The target is an HNH endonuclease from Bacteroidales, numbered sequentially along the chain shown: MAYFIKNLQEGSRPAPIGYSSWIDYWERKTGRNAPKCHKTGCYEFATDGAHVQLEYGWDEWYIVPLCHKCNMQRGQSFVVEGPLVPVNPNNSIRW
The first baseline is an antibody Fv, with each chain also numbered sequentially: VH: EVKLVESEGGLVQPGSSMKFSCTASGFDFEDYSMAWVRQVPGKGLEWVANIKIFGGRTDYLDSLKSRFIISRDNAKNILYLQMSSLKSEDTATYYCARVFPAPAMDYWGQGTTLTVSS VL: DIVMTQSQKFMSTSVGDRVSVTCKASQNIDGYLAWYQQKPGQSPKALIYSASFRYSGVPDRFTGSGSGTDFTLTINNVQSEDLAYFCQQHYGNTITFGGGTKLEIK

Folding the sequences together gives this model.
């Protein structure tokens, strides 16, 4: 399932207690491995658990695996493959 | 599988109060925004209220915000709608819905009917 | 409030046809639009979010298009079921639905 998202690099937060990274968070929440970048048409390895918003959605935050190059596209909008994993930006450390 | 099951509806008199619950299963409930939507038979859909992820912000249809309260119990995976000062125009089928990707609604319950009649 | 108008309440069509269901917003809502299908006696089912993106499991014969004020759900290869289609806007702090369009299969 594809999503039109805006990449949010500002205000990066550490992964919740009990997770080694945001990719680890994404993998455990989805039960999937994240070997590839989820940007549509990208075939690079996923290295970052990127924070994104839906372009035409609420201000809720989601995690999606991206390669570093795609994650450096700050404030840009592009299509990614799901799943998206919701994250609470104010309560992520309460785990 | 994602499943949403509303509590039993009822027939009540104007001025009464009622509380609906919606039991969620098949997903990490606290990670999703949830909503209530109502429908009069043969008519359109009307958004009632939403509650954002992790028990966050609530929003209401303006005409209902003084009488209706949405809440959630993340430990029990239950969404609630508390309705007070009920009026005949509140007669409808009420749907519990999961909001994803927010604010679109991907999964809906089967609906529960409230009838407000003297 | 943002009013969503589906000007055709009923549309006659035949199995296999191509049909366009329209939805008009009372103001610019960019791409803040979703489409739903409802069978008689059932709850709505999500088809399209963000004006043009299909939910998982939705056939590619359903296509959402438009932005701003004019939106279209195009249905290719219409099936043999009487179904209703609703649009939803979510621009700003409000959510409103269109009045619905019911396909009548002849």
């Amino acid at each position: 399932m594809a999503y039109f998202i805006k990449n949010l690099q500002e205000g990066s937060r550490p992964a919740p207690i009990g997770y080694s990274s945001w990719i680890d968070y994404w993998e455990r929440k989805t039960g999937r491995n994240a070997p590839k970048c989820h940007k549509t048409g990208c075939y690079e390895f996923a290295t970052d658990g990127a924070h994104v918003q839906l372009e035409y959605g609420w201000d809720e935050w989601y995690i999606v695996p991206l390669c570093h190059k795609c994650n450096m596209q700050r404030g840009q909008s592009f299509v990614v493959e799901g799943p998206l994993v919701p994250v609470n930006p104010n309560n992520s450390i309460r785990w | 599988e994602v499943k949403l099951v509303e509590s039993e509806g009822g027939l009540v008199q104007p001025g009464s109060s009622m509380k609906f619950s919606c039991t969620a299963s098949g997903f990490d409930f606290e990670d999703y925004s949830m909503a209530w939507v109502r429908q009069v038979p043969g008519k359109g859909l009307e958004w009632v209220a939403n509650i954002k992820i992790f028990g966050g912000r609530t929003d209401y249809l303006d005409s209902l915000k003084s009488r209706f309260i949405i809440s959630r119990d993340n430990a029990k995976n239950i969404l609630y709608l508390q309705m007070s000062s009920l009026k005949s125009e509140d007669t409808a089928t009420y749907y519990c819905a999961r909001v994803f990707p927010a604010p679109a609604m991907d999964y809906w319950g089967q609906g529960t009917t409230l009838t407000v009649s003297s | 409030d943002i009013v969503m108008t589906q000007s055709q309440k009923f549309m006659s069509t035949s199995v296999g046809d191509r049909v366009s269901v329209t939805c008009k917003a009372s103001q610019n809502i960019d791409g803040y639009l979703a489409w739903y299908q409802q069978k008689p006696g059932q709850s709505p089912k999500a088809l399209i979010y963000s004006a043009s993106f299909r939910y998982s499991g939705v056939p590619d014969r359903f296509t959402g298009s438009g932005s701003g004020t004019d939106f279209t759900l195009t249905i290719n290869n219409v099936q043999s079921e009487d179904l209703a289609y609703f649009c939803q806007q979510h621009y700003g702090n409000t959510i409103t639905f269109g009045g619905g369009t019911k396909l009548e299969i002849k």
The structures, and every gain, loss or neutral result below, are computed estimates rather than measurements, so real binding remains unknown.

## Candidate 1: heavy-chain Pro101Lys, light-chain Tyr32Phe

Heavy-chain Pro101, in CDR-H3, lay against the target's Tyr3 and Leu54. Light-chain Tyr32, in CDR-L1, rested on the target's Tyr56 and Gly57.

Curator note: with both swaps in place, the binder plausibly bound the target much worse, so the baseline stayed. The model could not settle on a placement for either new residue, so their contacts cannot be read. Lysine probably brought an unwelcome charge to a largely nonpolar spot, though the two swaps were never separated.

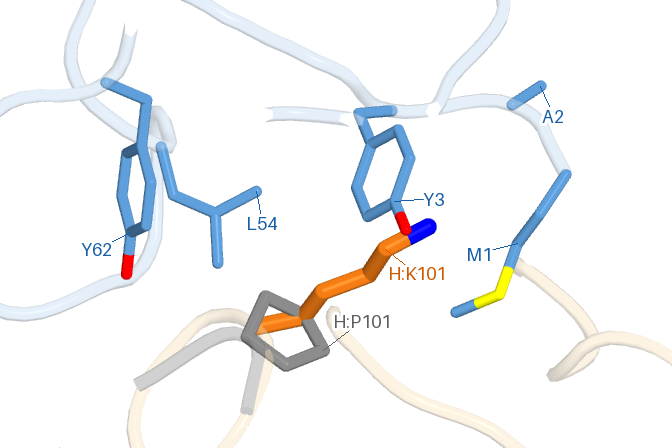
Heavy-chain Pro101Lys laid onto the earlier design's pose, with the old side chain in gray, the new one in orange and the target's Met1, Ala2, Tyr3, Leu54 and Tyr62 in blue. Here and below, any dashes link polar atoms that lie close in one sampled model; the discussion ignores those that don't recur across predictions.

## Candidate 2: light-chain Tyr55Gly and Ser56Gly

These neighbors in CDR-L2 both rested on the target's Met1, at the start of its chain.

With the two glycines, the binder was predicted to hold the target about as firmly as before, and the baseline was kept. Both new residues only grazed Met1. Elsewhere, heavy-chain Ala102 now met the target's Glu60 and light-chain Ile95 met Trp58, while light-chain Tyr32 lost Gly57 and light-chain Phe53 lost Ala2. The likely reading is that side-chain contact with Met1 was worth little here.

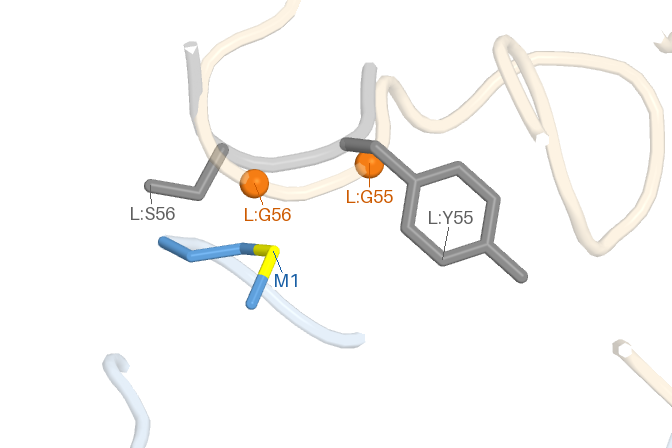
Light-chain Tyr55Gly and Ser56Gly beside the target's Met1.

## Candidate 3: light-chain Ser50Tyr and His90Asn

Light-chain Ser50, in CDR-L2, sat against the target's Tyr56. The side chain of light-chain His90, in CDR-L3, hydrogen-bonded to the backbone of that same Tyr56.

With these swaps in place, the target was predicted to be engaged far worse than by the baseline, which stayed. Neither new residue had a placement that could be trusted. Tyrosine is much larger than serine and may have crowded Tyr56, but the share owed to His90Asn is unknown.

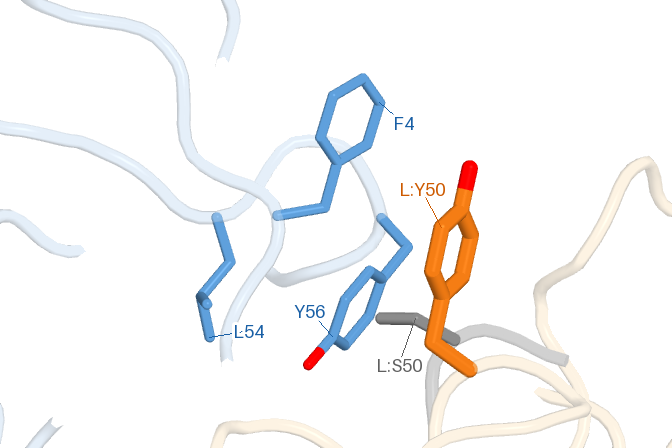
Light-chain Ser50Tyr with the target's Phe4, Leu54 and Tyr56.

## Candidate 4: light-chain Tyr32Phe and Phe53Gly

Light-chain Tyr32 touched the target's Tyr56 and Gly57. Light-chain Phe53, in CDR-L2, lay against Ala2, Phe4 and Val79.

The short version for this pair: likely much worse binding, and no change of baseline. Phe32 kept both of its predecessor's contacts, whereas Gly53 had no lasting contact with the target. Heavy-chain Phe100 also lost Tyr3. Removing an aromatic side chain from a nonpolar patch probably hurt, although the loss of tyrosine's hydroxyl at position 32 cannot be excluded.

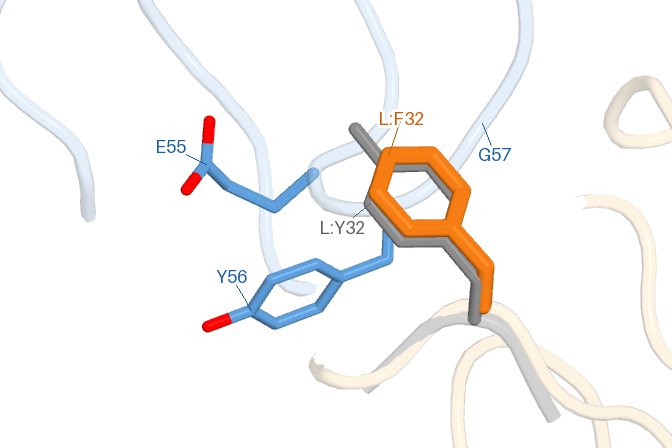
Light-chain Tyr32Phe with the target's Glu55, Tyr56 and Gly57.

## Candidate 5: heavy-chain Lys52Arg and Phe54Met, light-chain Tyr55Asp

Heavy-chain Lys52, in CDR-H2, rested on the target's Trp58 and formed a salt bridge with Asp59. Nearby, heavy-chain Phe54 covered Val87 and Asn88. Light-chain Tyr55 touched Met1.

The three-part change was predicted to help binding, and this candidate became the baseline. Arg52 kept both of lysine's interactions, as its matching positive charge would suggest. Met54 kept only Asn88, and light-chain Asp55 made no lasting contact. Heavy-chain Ala102 gained Glu60, while light-chain Tyr32 lost Gly57 and light-chain Tyr49 lost Met1. These contacts do not explain the gain.

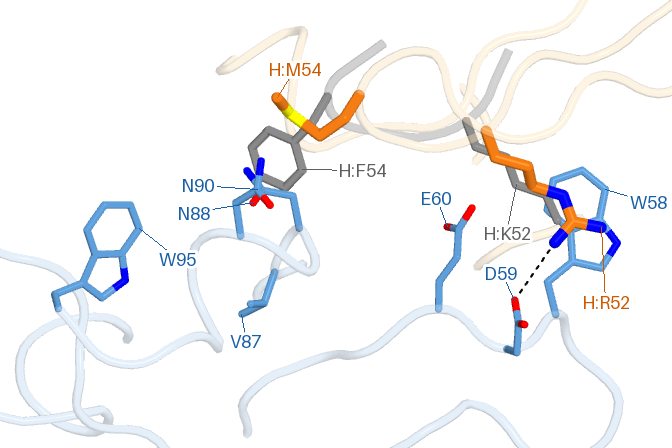
Heavy-chain Lys52Arg and Phe54Met with the target's Trp58, Asp59, Glu60, Val87, Asn88, Asn90 and Trp95.

## Candidate 6: heavy-chain Phe100Leu and Pro103Asp, light-chain Gly31Leu

In CDR-H3 of the new baseline, heavy-chain Phe100 covered the target's Tyr62, Leu84 and Pro86, and heavy-chain Pro103 lay on Gly57 and Trp58. Light-chain Gly31, in CDR-L1, just brushed Tyr56.

Curator note: with these swaps in place, the binder plausibly bound the target worse, and the baseline held. Leu100 only skimmed Met1. Asp103 kept its neighbors and added a side-chain hydrogen bond to the backbone of Trp58, while light-chain Leu31 settled on Tyr56. Elsewhere, heavy-chain Arg52 gained a salt bridge with Glu60, but heavy-chain Ser33 lost its hydrogen bond to that residue and heavy-chain Val99 lost Trp58. With gains and losses so mixed, the contacts name no culprit.

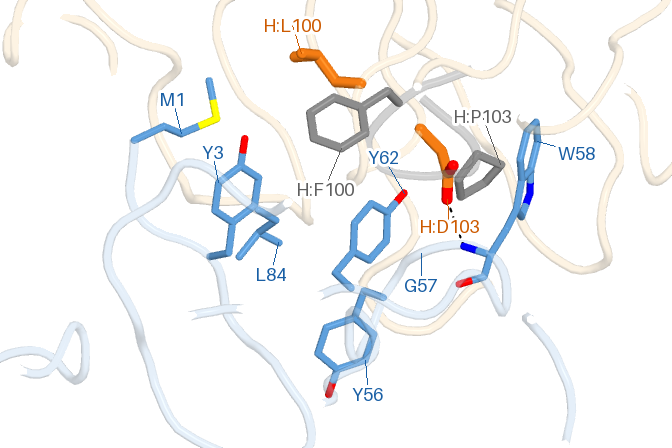
Heavy-chain Phe100Leu and Pro103Asp with the target's Met1, Tyr3, Tyr56, Gly57, Trp58, Tyr62 and Leu84.

## Candidate 7: heavy-chain Asp28Val, light-chain Gly31Pro and Ile95Phe

Heavy-chain Asp28, in CDR-H1, formed a salt bridge with the target's Lys29. Light-chain Gly31 and Ile95 made only slight contact, with Tyr56 and Trp58 respectively.

With this trio, the binder was predicted to hold the target far less firmly, so the baseline remained. Val28 merely brushed Lys29, while light-chain Pro31 and Phe95 pressed against Tyr56 and Trp58. Light-chain Asp30 lost Tyr56, and light-chain Ser50 lost a side-chain hydrogen bond to the backbone of Glu55. Valine has no charge to pair with Lys29, which probably contributed, though no swap was tested alone.

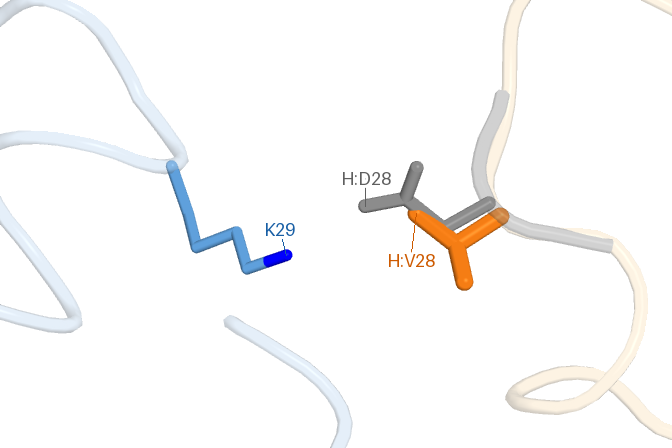
Heavy-chain Asp28Val beside the target's Lys29.

## Candidate 8: heavy-chain Glu30Gln, Asn50Ile and Ile53Phe

Heavy-chain Glu30 grazed the target's Asn88, heavy-chain Asn50 rested on Trp58, and heavy-chain Ile53 rested on Glu60.

With the three swaps in place, the target was predicted to be engaged much worse than by the baseline, which was retained. Gln30 lost touch with the target and Ile50 stayed on Trp58. Phe53 spread over Glu60, Pro86, Val87 and Asn88. Light-chain His90 and Gly92 both gained hydrogen bonds to Trp58 through their own backbones, while heavy-chain Val99 lost that residue. The added contacts do not explain so large a predicted loss.

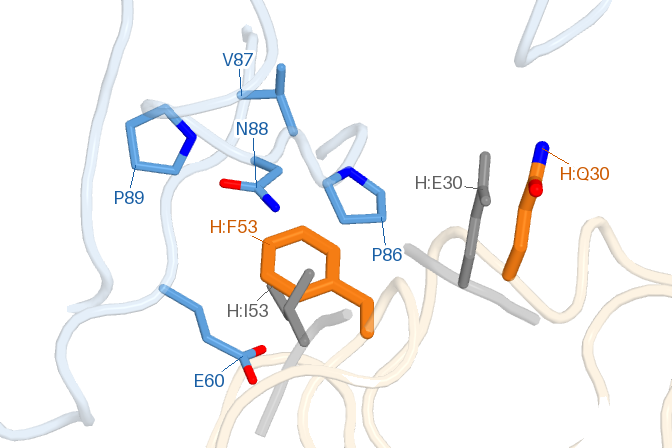
Heavy-chain Glu30Gln and Ile53Phe with the target's Glu60, Pro86, Val87, Asn88 and Pro89.

## Candidate 9: heavy-chain Asp31Arg and Tyr32Ile, light-chain Ile95Phe

Heavy-chain Asp31 formed a salt bridge with the target's Lys29 and a hydrogen bond with Asn88. Beside it, heavy-chain Tyr32 lay on Pro86. Light-chain Ile95 lightly touched Trp58.

The short version for this set: likely far worse binding, with the baseline unchanged. None of the new residues could be placed reliably. Arginine put a positive charge where a negative one had paired with Lys29, so repulsion is a reasonable inference. The other two swaps may have added to the loss.

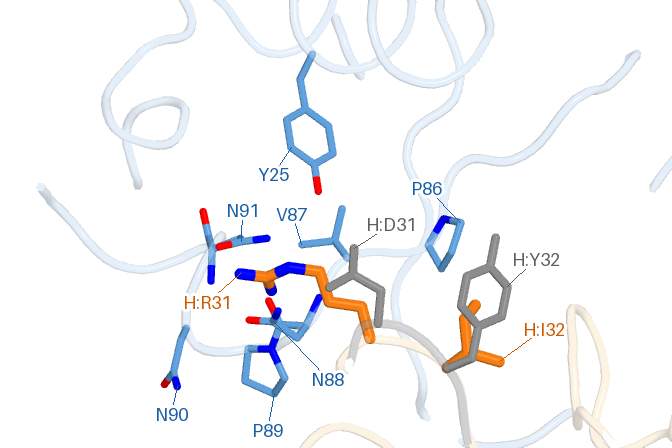
Heavy-chain Asp31Arg and Tyr32Ile laid onto the earlier design's pose, with the target's Tyr25, Pro86, Val87, Asn88, Pro89, Asn90 and Asn91.

## Candidate 10: heavy-chain Ala102Leu, light-chain Ser56Ile

Heavy-chain Ala102, in CDR-H3, shared a backbone-to-backbone hydrogen bond with the target's Trp58 and made another to Tyr62 from its own backbone. It also rested on Trp58 and Glu60. Light-chain Ser56 touched Met1.

The paired change was predicted to hurt binding, and the baseline stayed. Leu102 had only passing contact with Leu54 and Gly57, while Ile56 remained on Met1. Light-chain Tyr49 lost Leu54. Leucine was probably too bulky for the place alanine had occupied.

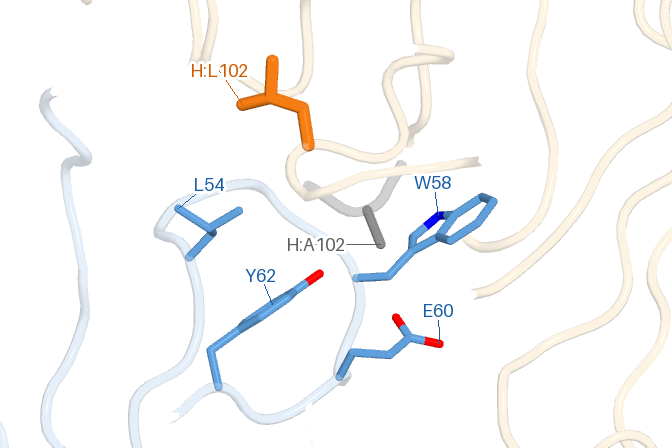
Heavy-chain Ala102Leu with the target's Leu54, Trp58, Glu60 and Tyr62.

## Candidate 11: heavy-chain Pro101Ala, light-chain Phe53Tyr

Heavy-chain Pro101 still lay against the target's Tyr3 and Leu54, and light-chain Phe53 against Phe4.

Curator note: with this pair in place, the binder plausibly bound the target worse, leaving the baseline as it was. Ala101 only brushed Tyr3, Leu54 and Tyr62, whereas Tyr53 kept Phe4. Heavy-chain Ala102 also lost its shared backbone bond with Trp58 and its contacts with Trp58 and Glu60. Alanine is smaller than proline and probably covered less of the nonpolar surface.

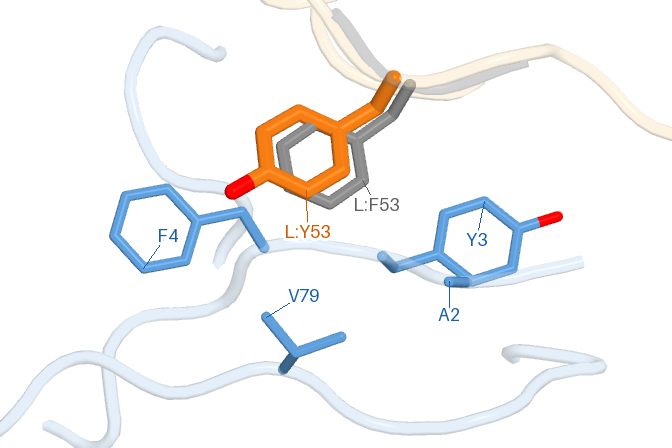
Light-chain Phe53Tyr with the target's Ala2, Tyr3, Phe4 and Val79.

## Candidate 12: heavy-chain Ile53Met, light-chain Tyr32Glu

Heavy-chain Ile53 rested on the target's Glu60, and light-chain Tyr32 on Tyr56.

With these two swaps, the binder was predicted to hold the target less firmly, and the baseline was kept. Met53 stayed on Glu60 and added Pro89. Glu32 still touched Tyr56, but it offered a charged side chain in place of an aromatic one, a likely poorer match for that tyrosine. The part played by Met53 remains open.

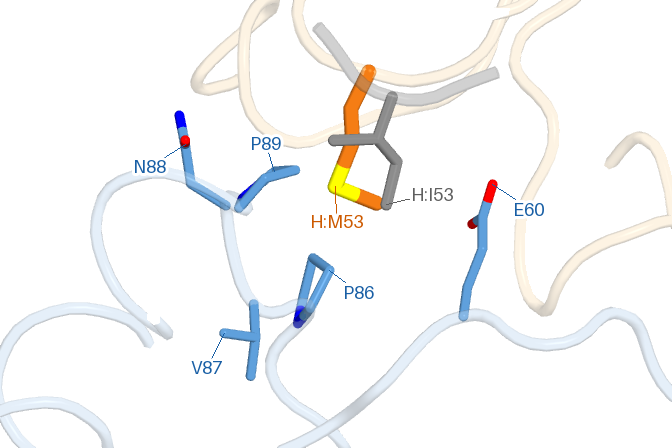
Heavy-chain Ile53Met with the target's Glu60, Pro86, Val87, Asn88 and Pro89.

## Candidate 13: heavy-chain Gly55Tyr and Pro103Val

Heavy-chain Gly55, in CDR-H2, had no lasting contact with the target. Heavy-chain Pro103 lay on Gly57 and Trp58.

With both swaps in place, the target was predicted to be engaged better than by the baseline, and this candidate replaced it. Tyr55 only grazed Asn90, while Val103 kept both of proline's contacts. Heavy-chain Asp31 gained Pro86, heavy-chain Ser33 gained Trp58, and light-chain Tyr49 regained Met1. Against that, heavy-chain Phe100 lost Leu84, and heavy-chain Ala102 lost its packing and shared backbone bond with Trp58. Valine preserved a nonpolar surface, but the source of the gain is unclear.

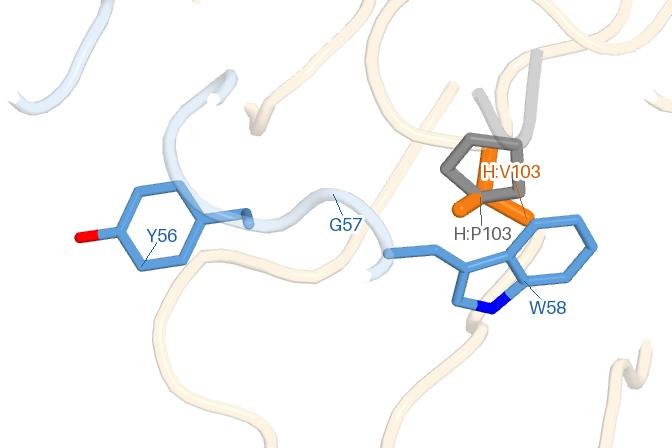
Heavy-chain Pro103Val with the target's Tyr56, Gly57 and Trp58.

## Candidate 14: heavy-chain Met54Phe and Phe100Asn

In this baseline, heavy-chain Met54 touched the target's Asp59, Glu60 and Pro89. Heavy-chain Phe100 lay against Tyr3, Leu54 and Tyr62.

The short version for this pair: likely better binding, and a new baseline. Phe54, the residue originally at that position, covered Pro86, Val87 and Asn88, while Asn100 had no lasting contact. Heavy-chain Glu30 gained a salt bridge with Lys29, and heavy-chain Tyr55 gained a hydrogen bond to Asn88. Heavy-chain Ile53 moved from Glu60 to Pro86. Two hydrogen bonds disappeared: heavy-chain Ser33 to Glu60, and light-chain Ser50 to the backbone of Glu55. An aromatic ring over Pro86 and Val87 probably helped, but the swaps were not separated.

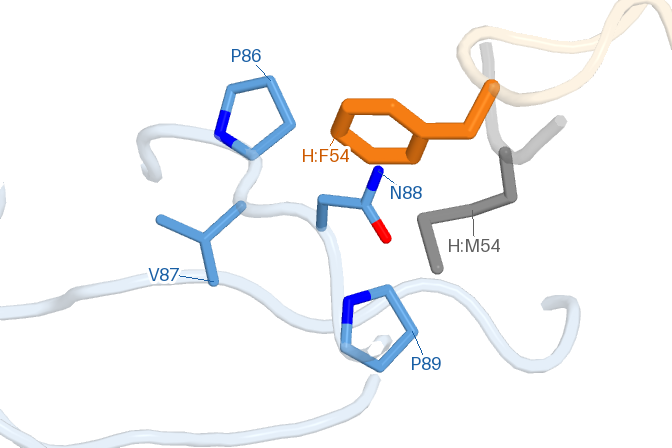
Heavy-chain Met54Phe, with the old binder laid onto the new pose, beside the target's Pro86, Val87, Asn88 and Pro89.

## Candidate 15: light-chain Gly31Ile and Tyr49Arg

Light-chain Gly31 grazed the target's Tyr56. Light-chain Tyr49, a framework residue, rested on Met1 and Tyr3, and its side chain hydrogen-bonded to the backbone of Ala2.

The paired change was predicted to hurt binding, so the baseline stayed. Ile31 settled on Tyr56, and Arg49 reproduced all of tyrosine's listed contacts. Heavy-chain Asp28 gained a salt bridge with Lys29, while light-chain Ser56 lost Met1. The contacts leave the result largely unexplained, though a charged side chain may suit Tyr3 less than an aromatic one.

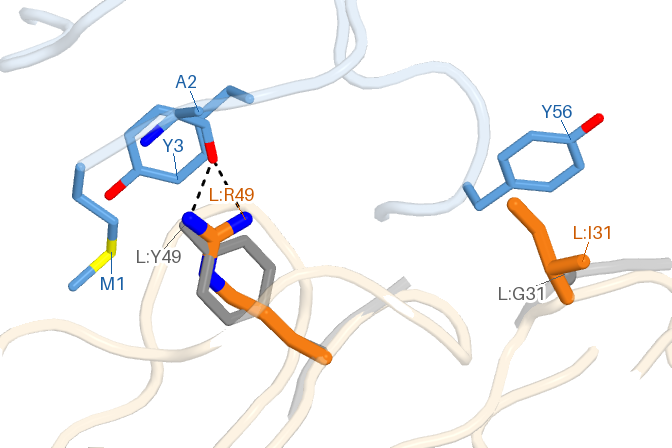
Light-chain Gly31Ile and Tyr49Arg with the target's Met1, Ala2, Tyr3 and Tyr56.

## Candidate 16: heavy-chain Asp28Glu and Ala102Val, light-chain Tyr32Trp

Heavy-chain Asp28 brushed the target's Lys29, and heavy-chain Ala102 brushed Leu54 and Tyr56. Light-chain Tyr32 lay on Tyr56 and Gly57, its side chain hydrogen-bonded to the backbone of Glu55.

Curator note: with all three swaps in place, the binder plausibly bound the target much worse, and the baseline held. Glu28 still only grazed Lys29, and Val102 rested on Leu54. Trp32 kept Tyr56 and Gly57 but lost the hydrogen bond to Glu55, a probable part of the cost. Light-chain Tyr49 also lost Tyr3.

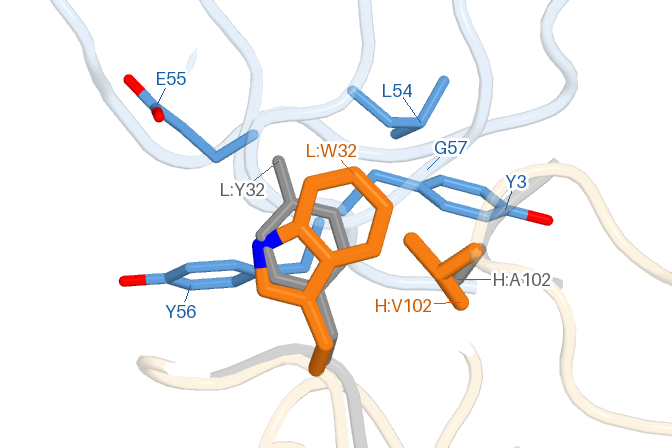
Heavy-chain Ala102Val and light-chain Tyr32Trp with the target's Tyr3, Leu54, Glu55, Tyr56 and Gly57.

## Candidate 17: heavy-chain Ser33Gly, light-chain Tyr32Ile and Ser50Asn

Heavy-chain Ser33 grazed the target's Trp58 and Glu60, and light-chain Ser50 grazed Tyr56. Light-chain Tyr32 retained its contacts with Glu55, Tyr56 and Gly57.

With this set, the binder was predicted to hold the target less firmly, and the baseline was unchanged. Gly33 made no lasting contact. Ile32 kept only Tyr56, and Asn50 rested there too. Heavy-chain Asp28 gained a salt bridge with Lys29, but heavy-chain Glu30 lost its own, and heavy-chain Tyr55 lost its hydrogen bond to Asn88. Isoleucine has neither tyrosine's ring nor its hydroxyl, which probably mattered.

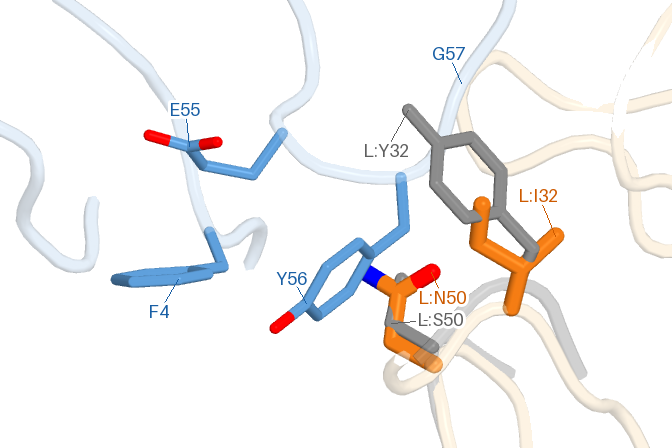
Light-chain Tyr32Ile and Ser50Asn with the target's Phe4, Glu55, Tyr56 and Gly57.

## The best design

Candidate 14 finished as the overall best, predicted to bind far better than the starting antibody. It carried heavy-chain Arg52, Tyr55, Asn100 and Val103 and light-chain Asp55, with heavy-chain Phe54 back as at the start.

Final sequence: VH: EVKLVESEGGLVQPGSSMKFSCTASGFDFEDYSMAWVRQVPGKGLEWVANIRIFYGRTDYLDSLKSRFIISRDNAKNILYLQMSSLKSEDTATYYCARVNPAVAMDYWGQGTTLTVSS VL: DIVMTQSQKFMSTSVGDRVSVTCKASQNIDGYLAWYQQKPGQSPKALIYSASFRDSGVPDRFTGSGSGTDFTLTINNVQSEDLAYFCQQHYGNTITFGGGTKLEIK

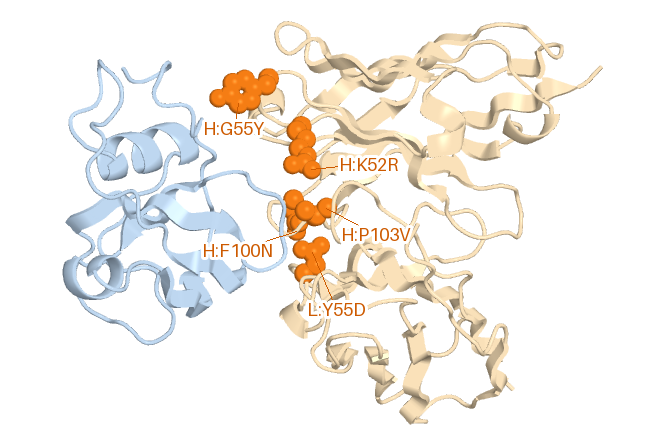
The whole final complex, with the target in pale blue, the binder in pale orange and the side chains that differ from the start as orange spheres.

## What this target wants from a binder

The predictions favored negative charge in CDR-H1 facing the target's Lys29. Heavy-chain Asp31 and Glu30 filled that role in the final model, and the swaps that removed or reversed charge there all came in losing sets. In CDR-H2, a positive residue at heavy-chain 52 suited Asp59 and Trp58. Phenylalanine at 54 covered Pro86 and Val87, and tyrosine at 55 could reach Asn88 and Asn90.

In CDR-H3, the predictions favored proline at 101, against Tyr3 and Leu54, over lysine or alanine. They also favored a small alanine at 102 over leucine or valine. Valine at 103 suited Gly57 and Trp58. Heavy-chain 100 did not need an aromatic residue, since asparagine there appeared in the best design without touching the target.

On the light chain, Tyr32 looked important beside Glu55, Tyr56 and Gly57: every replacement tried came in a losing set. Tyr49 and an aromatic residue at 53 appeared to suit the target's first few residues, whereas contact with Met1 from positions 55 and 56 seemed dispensable. Larger residues at light-chain 31 and 50 were best avoided, as each appeared only in losing sets.

Most swaps were tested together, so these are leanings rather than isolated effects. Extra contact alone was no reliable guide: several candidates gained it and were still predicted to bind worse.